# Reading a minibinder interface with apolipoprotein M

The starting design is an 85-residue minibinder that rests its third and fourth helices, and the loop between them, against apolipoprotein M.

Target sequence: MIHNIWHYFLYLYGLFLDSLSVCDNNNRLSTLSINKTQFPSQYLGRWYFLAAAAIPGTTALETFTVMDNAEFSVRQCREEEKLDFRAAIRIKDGPCVPRKWIYLLPEGSIELRTEGHPDRLTQLFPPRCPHCVILKETDNSYARLLLYSRTPQLEEEFMEEFKKKSSCEGYTDILTLPQQQDYCQIED

Starting binder: SPAFRALAVLIEKTLLTPDEIAAAREGAREFKRQLPDDPEVNANGTVIEKFLDEAAANGGRLREDVEIFVLHFLRYAARVQRAQQ

Here is the predicted structure of the unmutated complex.
């Protein structure tokens, strides 16, 4: 064992390889797994907001720091180019706040616009987590990544996927919301 | 209070006049002066001023969800002030 210099070399080589694998193609945001024939229908229904990421030194995440949790429901409007989003946000030690907005979905596109906010672009990036979606939201003021899950609690493996993918895009300021069970009801 | 009322406008409106922005900025500063030892009031009061600077640079339009931040701020500040009485 002491005379086996190959184990020592393999150990050092392993450390070197780990340092190289931080931001490979598997840890980048991608749209390749979006099935356009099931878009947007695949993403309709209930989502829980669990985490966000931003470039350090910006105010992009500051409004999220006062949230305990947020849940939203996604429906397609009669107009096929519109998605109706409704949310219920629980403020720390405070009330529930309802939210509603409309995403505009240009024909043949997987990029969303927000009605009333012409500068905002929203892009969808399905991660390896099969019950998650990552949204990239950009406008004139900020850019941020948002993690949504079909479940109110998320496996640590998939939270780490979000943190790693975010960090590889330069979004190293990470905020996670409490995974509490005390959700507000979405108003209809 | 005048500071409270100036900030409450941010809950009710998304498009602010220059006078409303100035009054709200002074309102945030006034809460920081009234509660100088509370680290949350000082930090979040400063964040409100940054949101107002962004609004001023964007034709008076507040970013989304500022109203939930301000609602939390006002509720928190009221609790701290009540506890000091």
């Amino acid at each position: 064992m002491i005379h086996n210099i190959w184990h020592y070399f393999l150990y050092l080589y392993g450390l070197f390889l780990d340092s190289l694998s931080v931001c490979d193609n598997n840890n980048r945001l991608s749209t390749l797994s979006i099935n356009k024939t099931q878009f947007p229908s695949q993403y309709l229904g209930r989502w829980y907001f669990l985490a966000a990421a931003a470039i350090p030194g910006t105010t992009a995440l500051e409004t999220f720091t006062v949230m305990d949790n947020a849940e939203f429901s996604v429906r397609q409007c009669r107009e096929e180019e519109k998605l109706d989003f409704r949310a219920a946000i629980r403020i720390k030690d405070g009330p529930c706040v309802p939210r509603k907005w409309i995403y505009l979905l240009p024909e043949g596109s997987i990029e969303l616009r927000t009605e009333g906010h012409p500068d905002r672009l929203t892009q969808l990036f399905p991660p390896r987590c099969p019950h998650c979606v990552i949204l990239k939201e950009t406008d004139n003021s900020y850019a941020r990544l948002l993690l949504y899950s079909r479940t109110p609690q998320l496996e640590e493996e998939f939270m780490e996927e979000f943190k790693k993918k975010s960090s590889c895009e330069g979004y190293t300021d990470i905020l996670t919301l409490p995974q509490q069970q005390d959700y507000c009801q979405i108003e209809d | 209070s005048p500071a409270f009322r100036a900030l409450a406008v941010l809950i009710e409106k998304t498009l602010l006049t220059p006078d409303e922005i100035a009054a709200a900025r002074e309102g945030a500063r006034e809460f920081k002066r009234q509660l100088p030892d509370d680290p949350e009031v000082n930090a979040n009061g400063t964040v409100i001023e940054k949101f107002l600077d962004e609004a001023a640079a964007n034709g008076g339009r507040l970013r989304e969800d500022v109203e939930i931040f301000v609602l939390h701020f006002l509720r928190y500040a009221a609790r701290v002030q009540r506890a000091q009485q």

Helix 3 lies along target T59, E62 and T63, while the loop reaches target H117, R120 and Y142. Helix 4 covers a hydrophobic patch of target V66, M67, I91 and V97, with acidic side chains beside target R99. All structures and binding effects here are computed, and none has been tested experimentally. Each round alters the parent sequence, the best design so far.

## 1. Positions 63 and 68

Binder R63 hydrogen-bonds to target T59 and touches Y142; binder I68 covers the hydrophobic patch. True or false: with R to N at position 63 and I to H at position 68, predicted binding falls below the parent's.

Result: True, by a wide margin. The variant cannot be placed reliably. Polar histidine may suit the patch poorly, but this round cannot separate the substitutions.

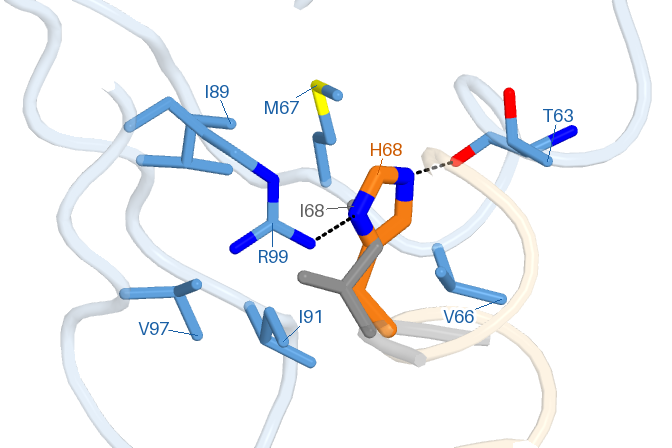
I to H at position 68 near target V66, M67, I91 and V97, with the old side chain gray, the new one orange and target residues blue. Each close-up shows one of several predicted models, with close polar atoms joined by dashes; some don't hold up in repeat predictions, and the text doesn't count them.

## 2. Position 65

Binder D65 touches target T63 and forms a salt bridge with R99. What happens to binding with D to Q at position 65?

Result: It likely goes down. Glutamine still touches target T63 but loses the bridge, suggesting that negative charge suits this arginine-rich region.

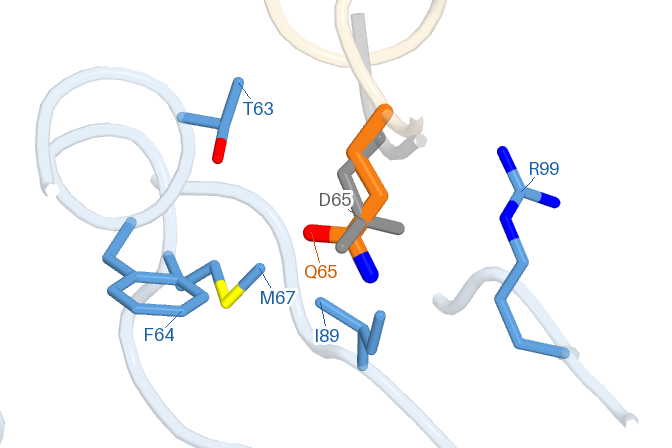
D to Q at position 65, near target T63 and R99.

## 3. Positions 65 and 69

Binder D65 pairs with target R99, and binder F69 rests against target E62 and V66. What's the likely effect of D to I at position 65 with F to L at position 69?

Result: Likely a large loss in binding, with no dependable bound arrangement. Removing the charge, the ring or both could be responsible.

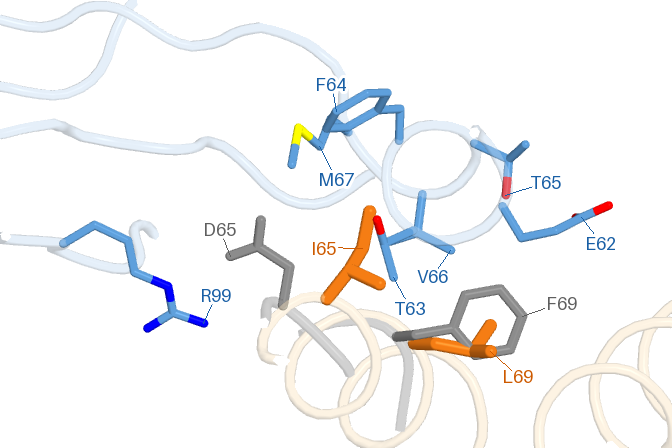
D to I at position 65 and F to L at position 69, near target E62, V66 and R99.

## 4. Position 68

Binder I68 nestles among target V66, M67, I91 and V97. Weaker or stronger: the binder with only I to H at position 68?

Result: Far weaker in the prediction, again without a clear placement. This substitution is damaging by itself, probably because it puts a polar ring against nonpolar side chains.

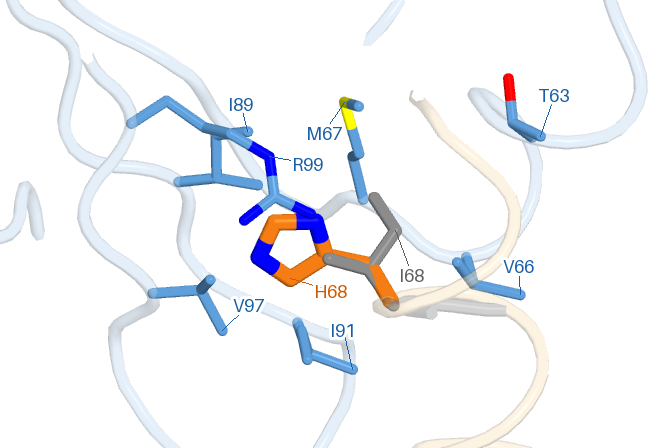
I to H at position 68, near target V66, M67, I91 and V97.

## 5. Position 72

Binder H72 leans on target V66 and I91. True or false: with H to I at position 72, predicted binding no longer matches the parent's.

Result: True, it is predicted to bind less well. Isoleucine keeps those partners, but binder I68 loses target V66 and M67, and binder L71 loses target I91. The branched side chain may disturb neighboring packing.

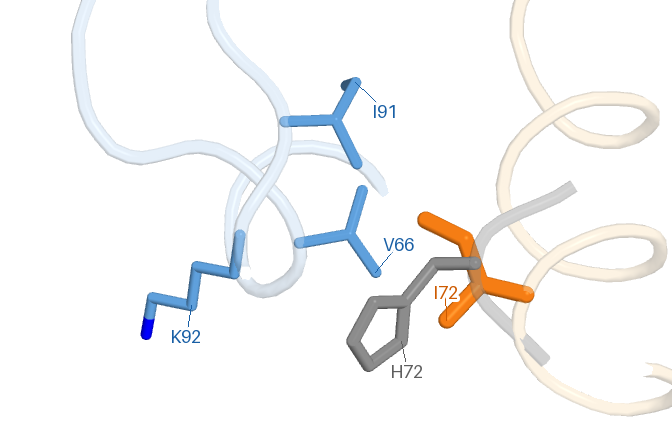
H to I at position 72, near target V66, I91 and K92.

## 6. Positions 51 and 63

Binder F51 lies against target E62 and T63; binder R63 contacts target T59 and Y142. What happens to binding with F to K at position 51 and R to G at position 63?

Result: It likely drops sharply. Lysine hydrogen-bonds to target T59, glycine makes no lasting contact, and binder E64 loses target H117. Lost aromatic packing and a looser loop may both contribute.

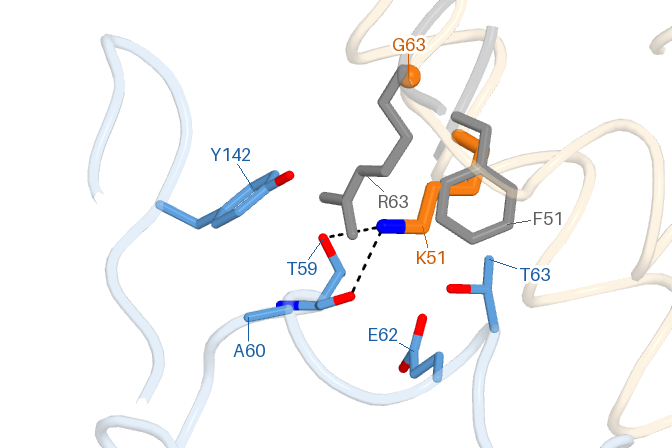
F to K at position 51 and R to G at position 63, near target T59, E62 and Y142.

## 7. Positions 51 and 75

Binder F51 touches target E62 and T63, while binder R75 hydrogen-bonds to the target's D93 backbone and touches P95. What's the likely effect of F to D at position 51 with R to Y at position 75?

Result: Likely a large loss, and no convincing complex emerges. Aspartate may repel target E62, though the tyrosine could also be responsible.

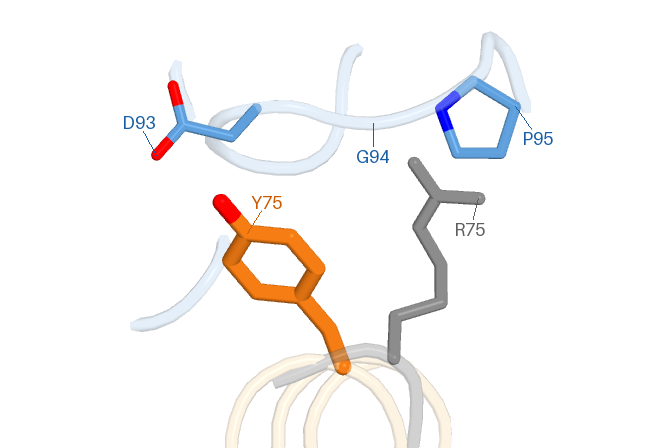
R to Y at position 75, near target D93, G94 and P95.

## 8. Positions 68 and 71

Binder I68 covers the hydrophobic patch, sharing target I91 with binder L71. Weaker or stronger: the binder with I to Q at position 68 and L to D at position 71?

Result: Predicted to be far weaker, with its placement uncertain. Burying polar and charged groups against this patch is probably costly.

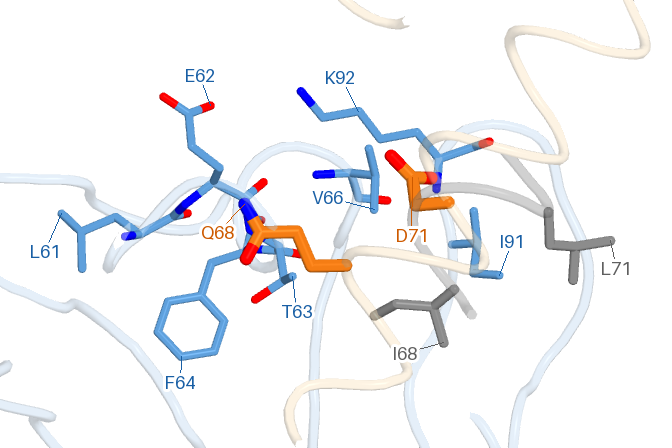
I to Q at position 68 and L to D at position 71, near target V66 and I91.

## 9. Position 71

Binder L71 touches only target I91. True or false: L to V at position 71 weakens predicted binding.

Result: False; it is expected to bind about as well, and the parent stays. Valine still reaches target I91, so a smaller hydrophobic residue seems sufficient.

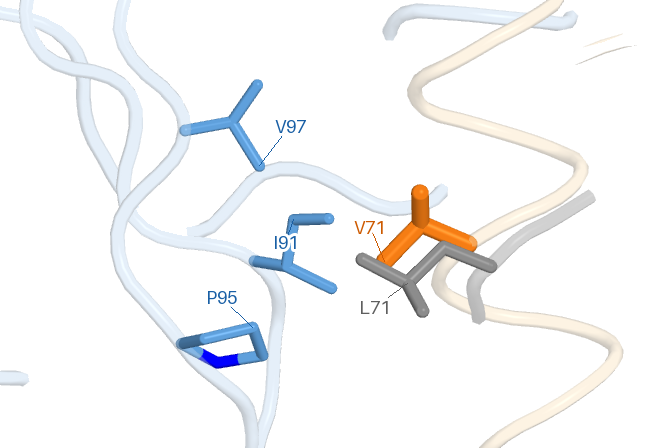
L to V at position 71, near target I91, P95 and V97.

## 10. Positions 63 and 64

Binder R63 contacts target T59 and Y142, close to the target's positive R144. Binder E64 engages target H117 and R120. What happens to binding with R to N at position 63 and E to D at position 64?

Result: It likely goes up, and both substitutions enter the parent sequence. Asparagine hydrogen-bonds to target Y142. Aspartate keeps target H117 and R120 and adds a backbone hydrogen bond to R99. Reduced charge repulsion or a closer loop fit may help, but neither substitution can be credited alone.

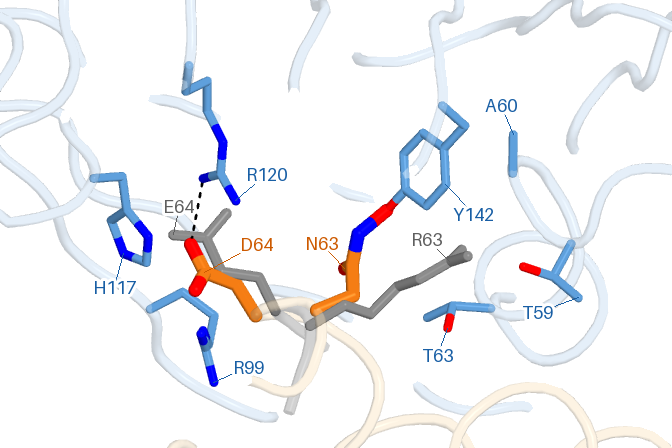
R to N at position 63 and E to D at position 64, near target R99, H117, R120 and Y142.

## 11. Position 72

Binder H72 sits against target V66 and I91. What's the likely effect of H to Y at position 72?

Result: Likely a gain in binding, and tyrosine is carried forward. It keeps those contacts and also reaches target K92. Set beside the isoleucine result, this suggests that a flat ring fits here and a longer one fits better.

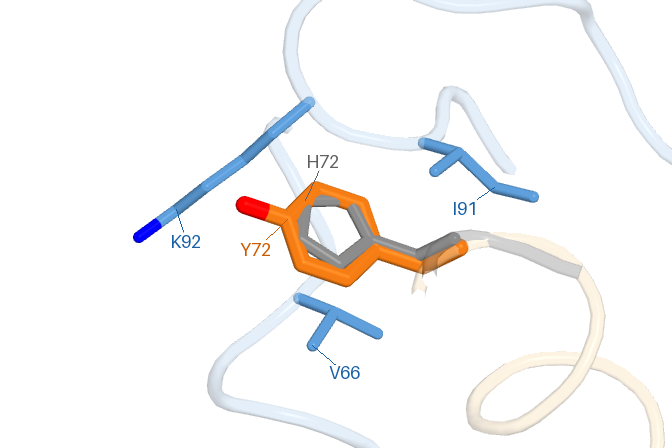
H to Y at position 72, near target V66, I91 and K92.

## 12. Positions 64 and 65

Binder D64 now engages target R99, H117 and R120, and binder D65 meets target T63 and R144. Weaker or stronger: the binder with D to W at both positions 64 and 65?

Result: Far weaker, as modeled. Binder W64 touches target W101, and binder W65 reaches target residues including F64, M67 and I89. The added packing apparently cannot replace the aspartates' salt bridges and hydrogen bonds.

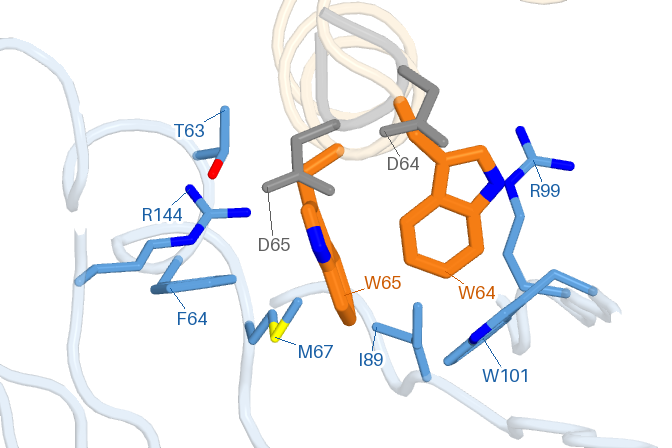
D to W at positions 64 and 65, near target F64, M67, R99, W101 and R144.

## 13. Positions 17 and 51

Binder T17, in a loop, has no stable target contact; binder F51 now rests on target T59. True or false: T to S at position 17 with F to A at position 51 lowers predicted binding.

Result: True. Serine likewise makes no stable contact, and alanine only grazes target T59. The missing ring is the likelier cause, although it is not isolated here.

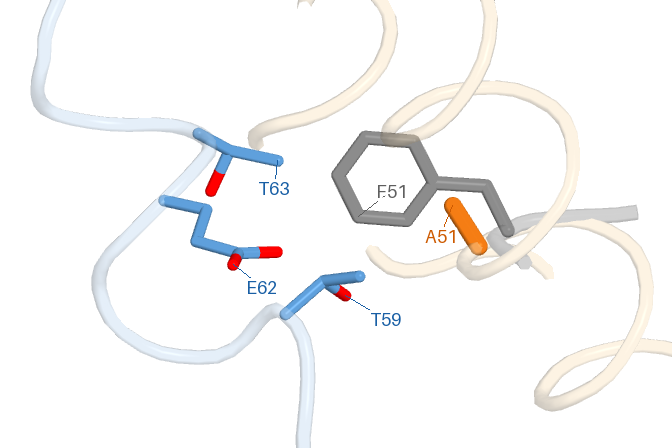
F to A at position 51, near target T59, E62 and T63.

## 14. Position 64

Binder D64 forms salt bridges with target R99 and R120 and a hydrogen bond with H117. What happens to binding with D to N at position 64?

Result: It likely stays put, and the parent keeps aspartate. Asparagine hydrogen-bonds to target R120, while binder E67 pairs with target R99. These interactions may compensate for the missing charge.

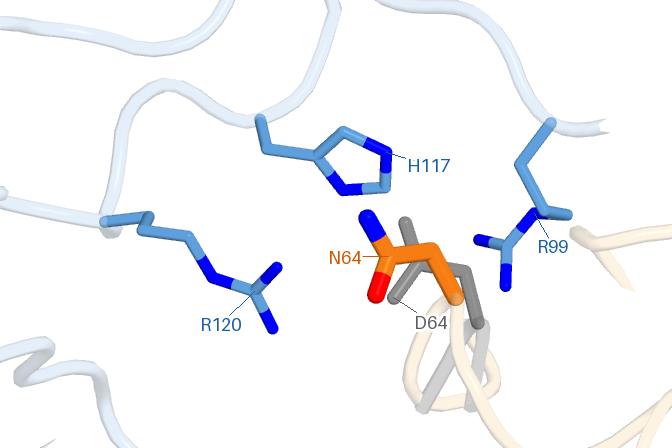
D to N at position 64, near target R99, H117 and R120.

## 15. Position 43

Binder A43, on helix 3, makes no sustained contact with the target. What's the likely effect of A to R at position 43?

Result: Likely a gain in binding, and arginine joins the parent sequence. It forms a salt bridge with target E62, probably helping by extending the interface to a charge that alanine cannot reach.

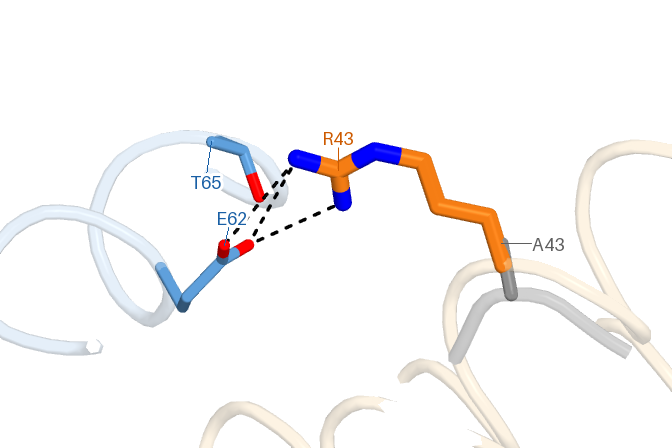
A to R at position 43, near target E62 and T65.

## 16. Positions 47 and 50

Binder V47 touches target E62, and binder K50 touches target T59. Weaker or stronger: the binder with V to A at position 47 and K to R at position 50?

Result: Weaker, by prediction. Those contacts persist, and arginine adds a salt bridge to target E62 and a hydrogen bond to the G57 backbone. The local contacts do not explain the decline, though binder I68 loses target I89 and V97.

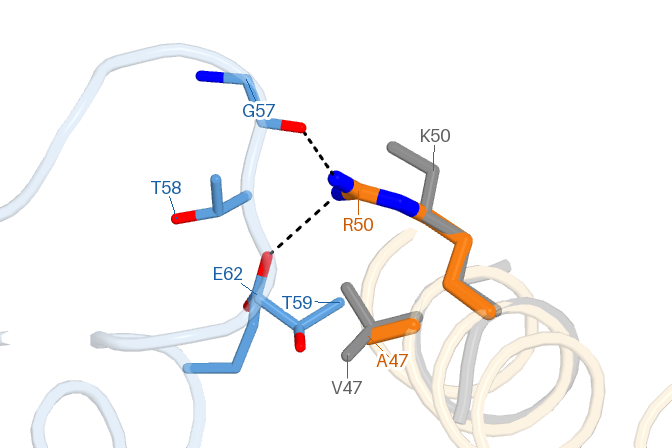
V to A at position 47 and K to R at position 50, near target G57, T59 and E62.

## 17. Position 51

Binder F51 now lies across target T59 and E62. True or false: with F to L at position 51, predicted binding falls short of the parent's.

Result: True, and by a lot. Leucine only brushes target T59 and T63, suggesting that hydrophobicity alone cannot replace the broad ring.

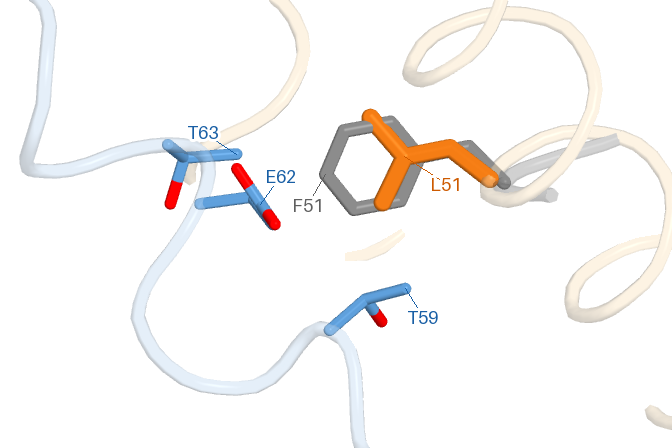
F to L at position 51, near target T59, E62 and T63.

## What the predictions favor

The best design carries A to R at position 43, R to N at position 63, E to D at position 64 and H to Y at position 72. Its interface is modeled with confidence, and its predicted binding is far better than the starting design's.

Final binder: SPAFRALAVLIEKTLLTPDEIAAAREGAREFKRQLPDDPEVNRNGTVIEKFLDEAAANGGRLNDDVEIFVLYFLRYAARVQRAQQ

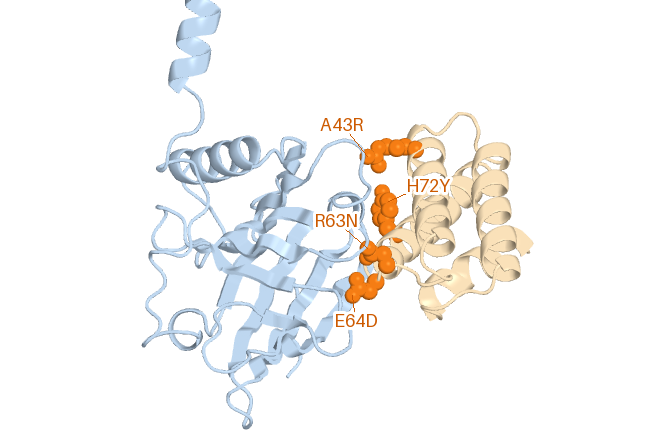
The final complex, with the target pale blue, the binder pale orange and side chains that differ from the start as orange spheres.

On binder helix 3, the predictions favor phenylalanine at position 51 against target T59 and E62, and arginine at position 43 to pair with that glutamate. In the loop, they favor compact polar residues: asparagine at position 63 facing target Y142, and aspartate or asparagine at position 64 facing target H117 and R120.

On binder helix 4, they favor aspartate at position 65 near the target's arginines, isoleucine at position 68 in the hydrophobic patch, leucine or valine at position 71, and tyrosine at position 72 reaching target K92. They disfavor polar residues at position 68, losing the ring at position 51 or 72, neutralizing position 65, and replacing the aspartate pair with bulky aromatics.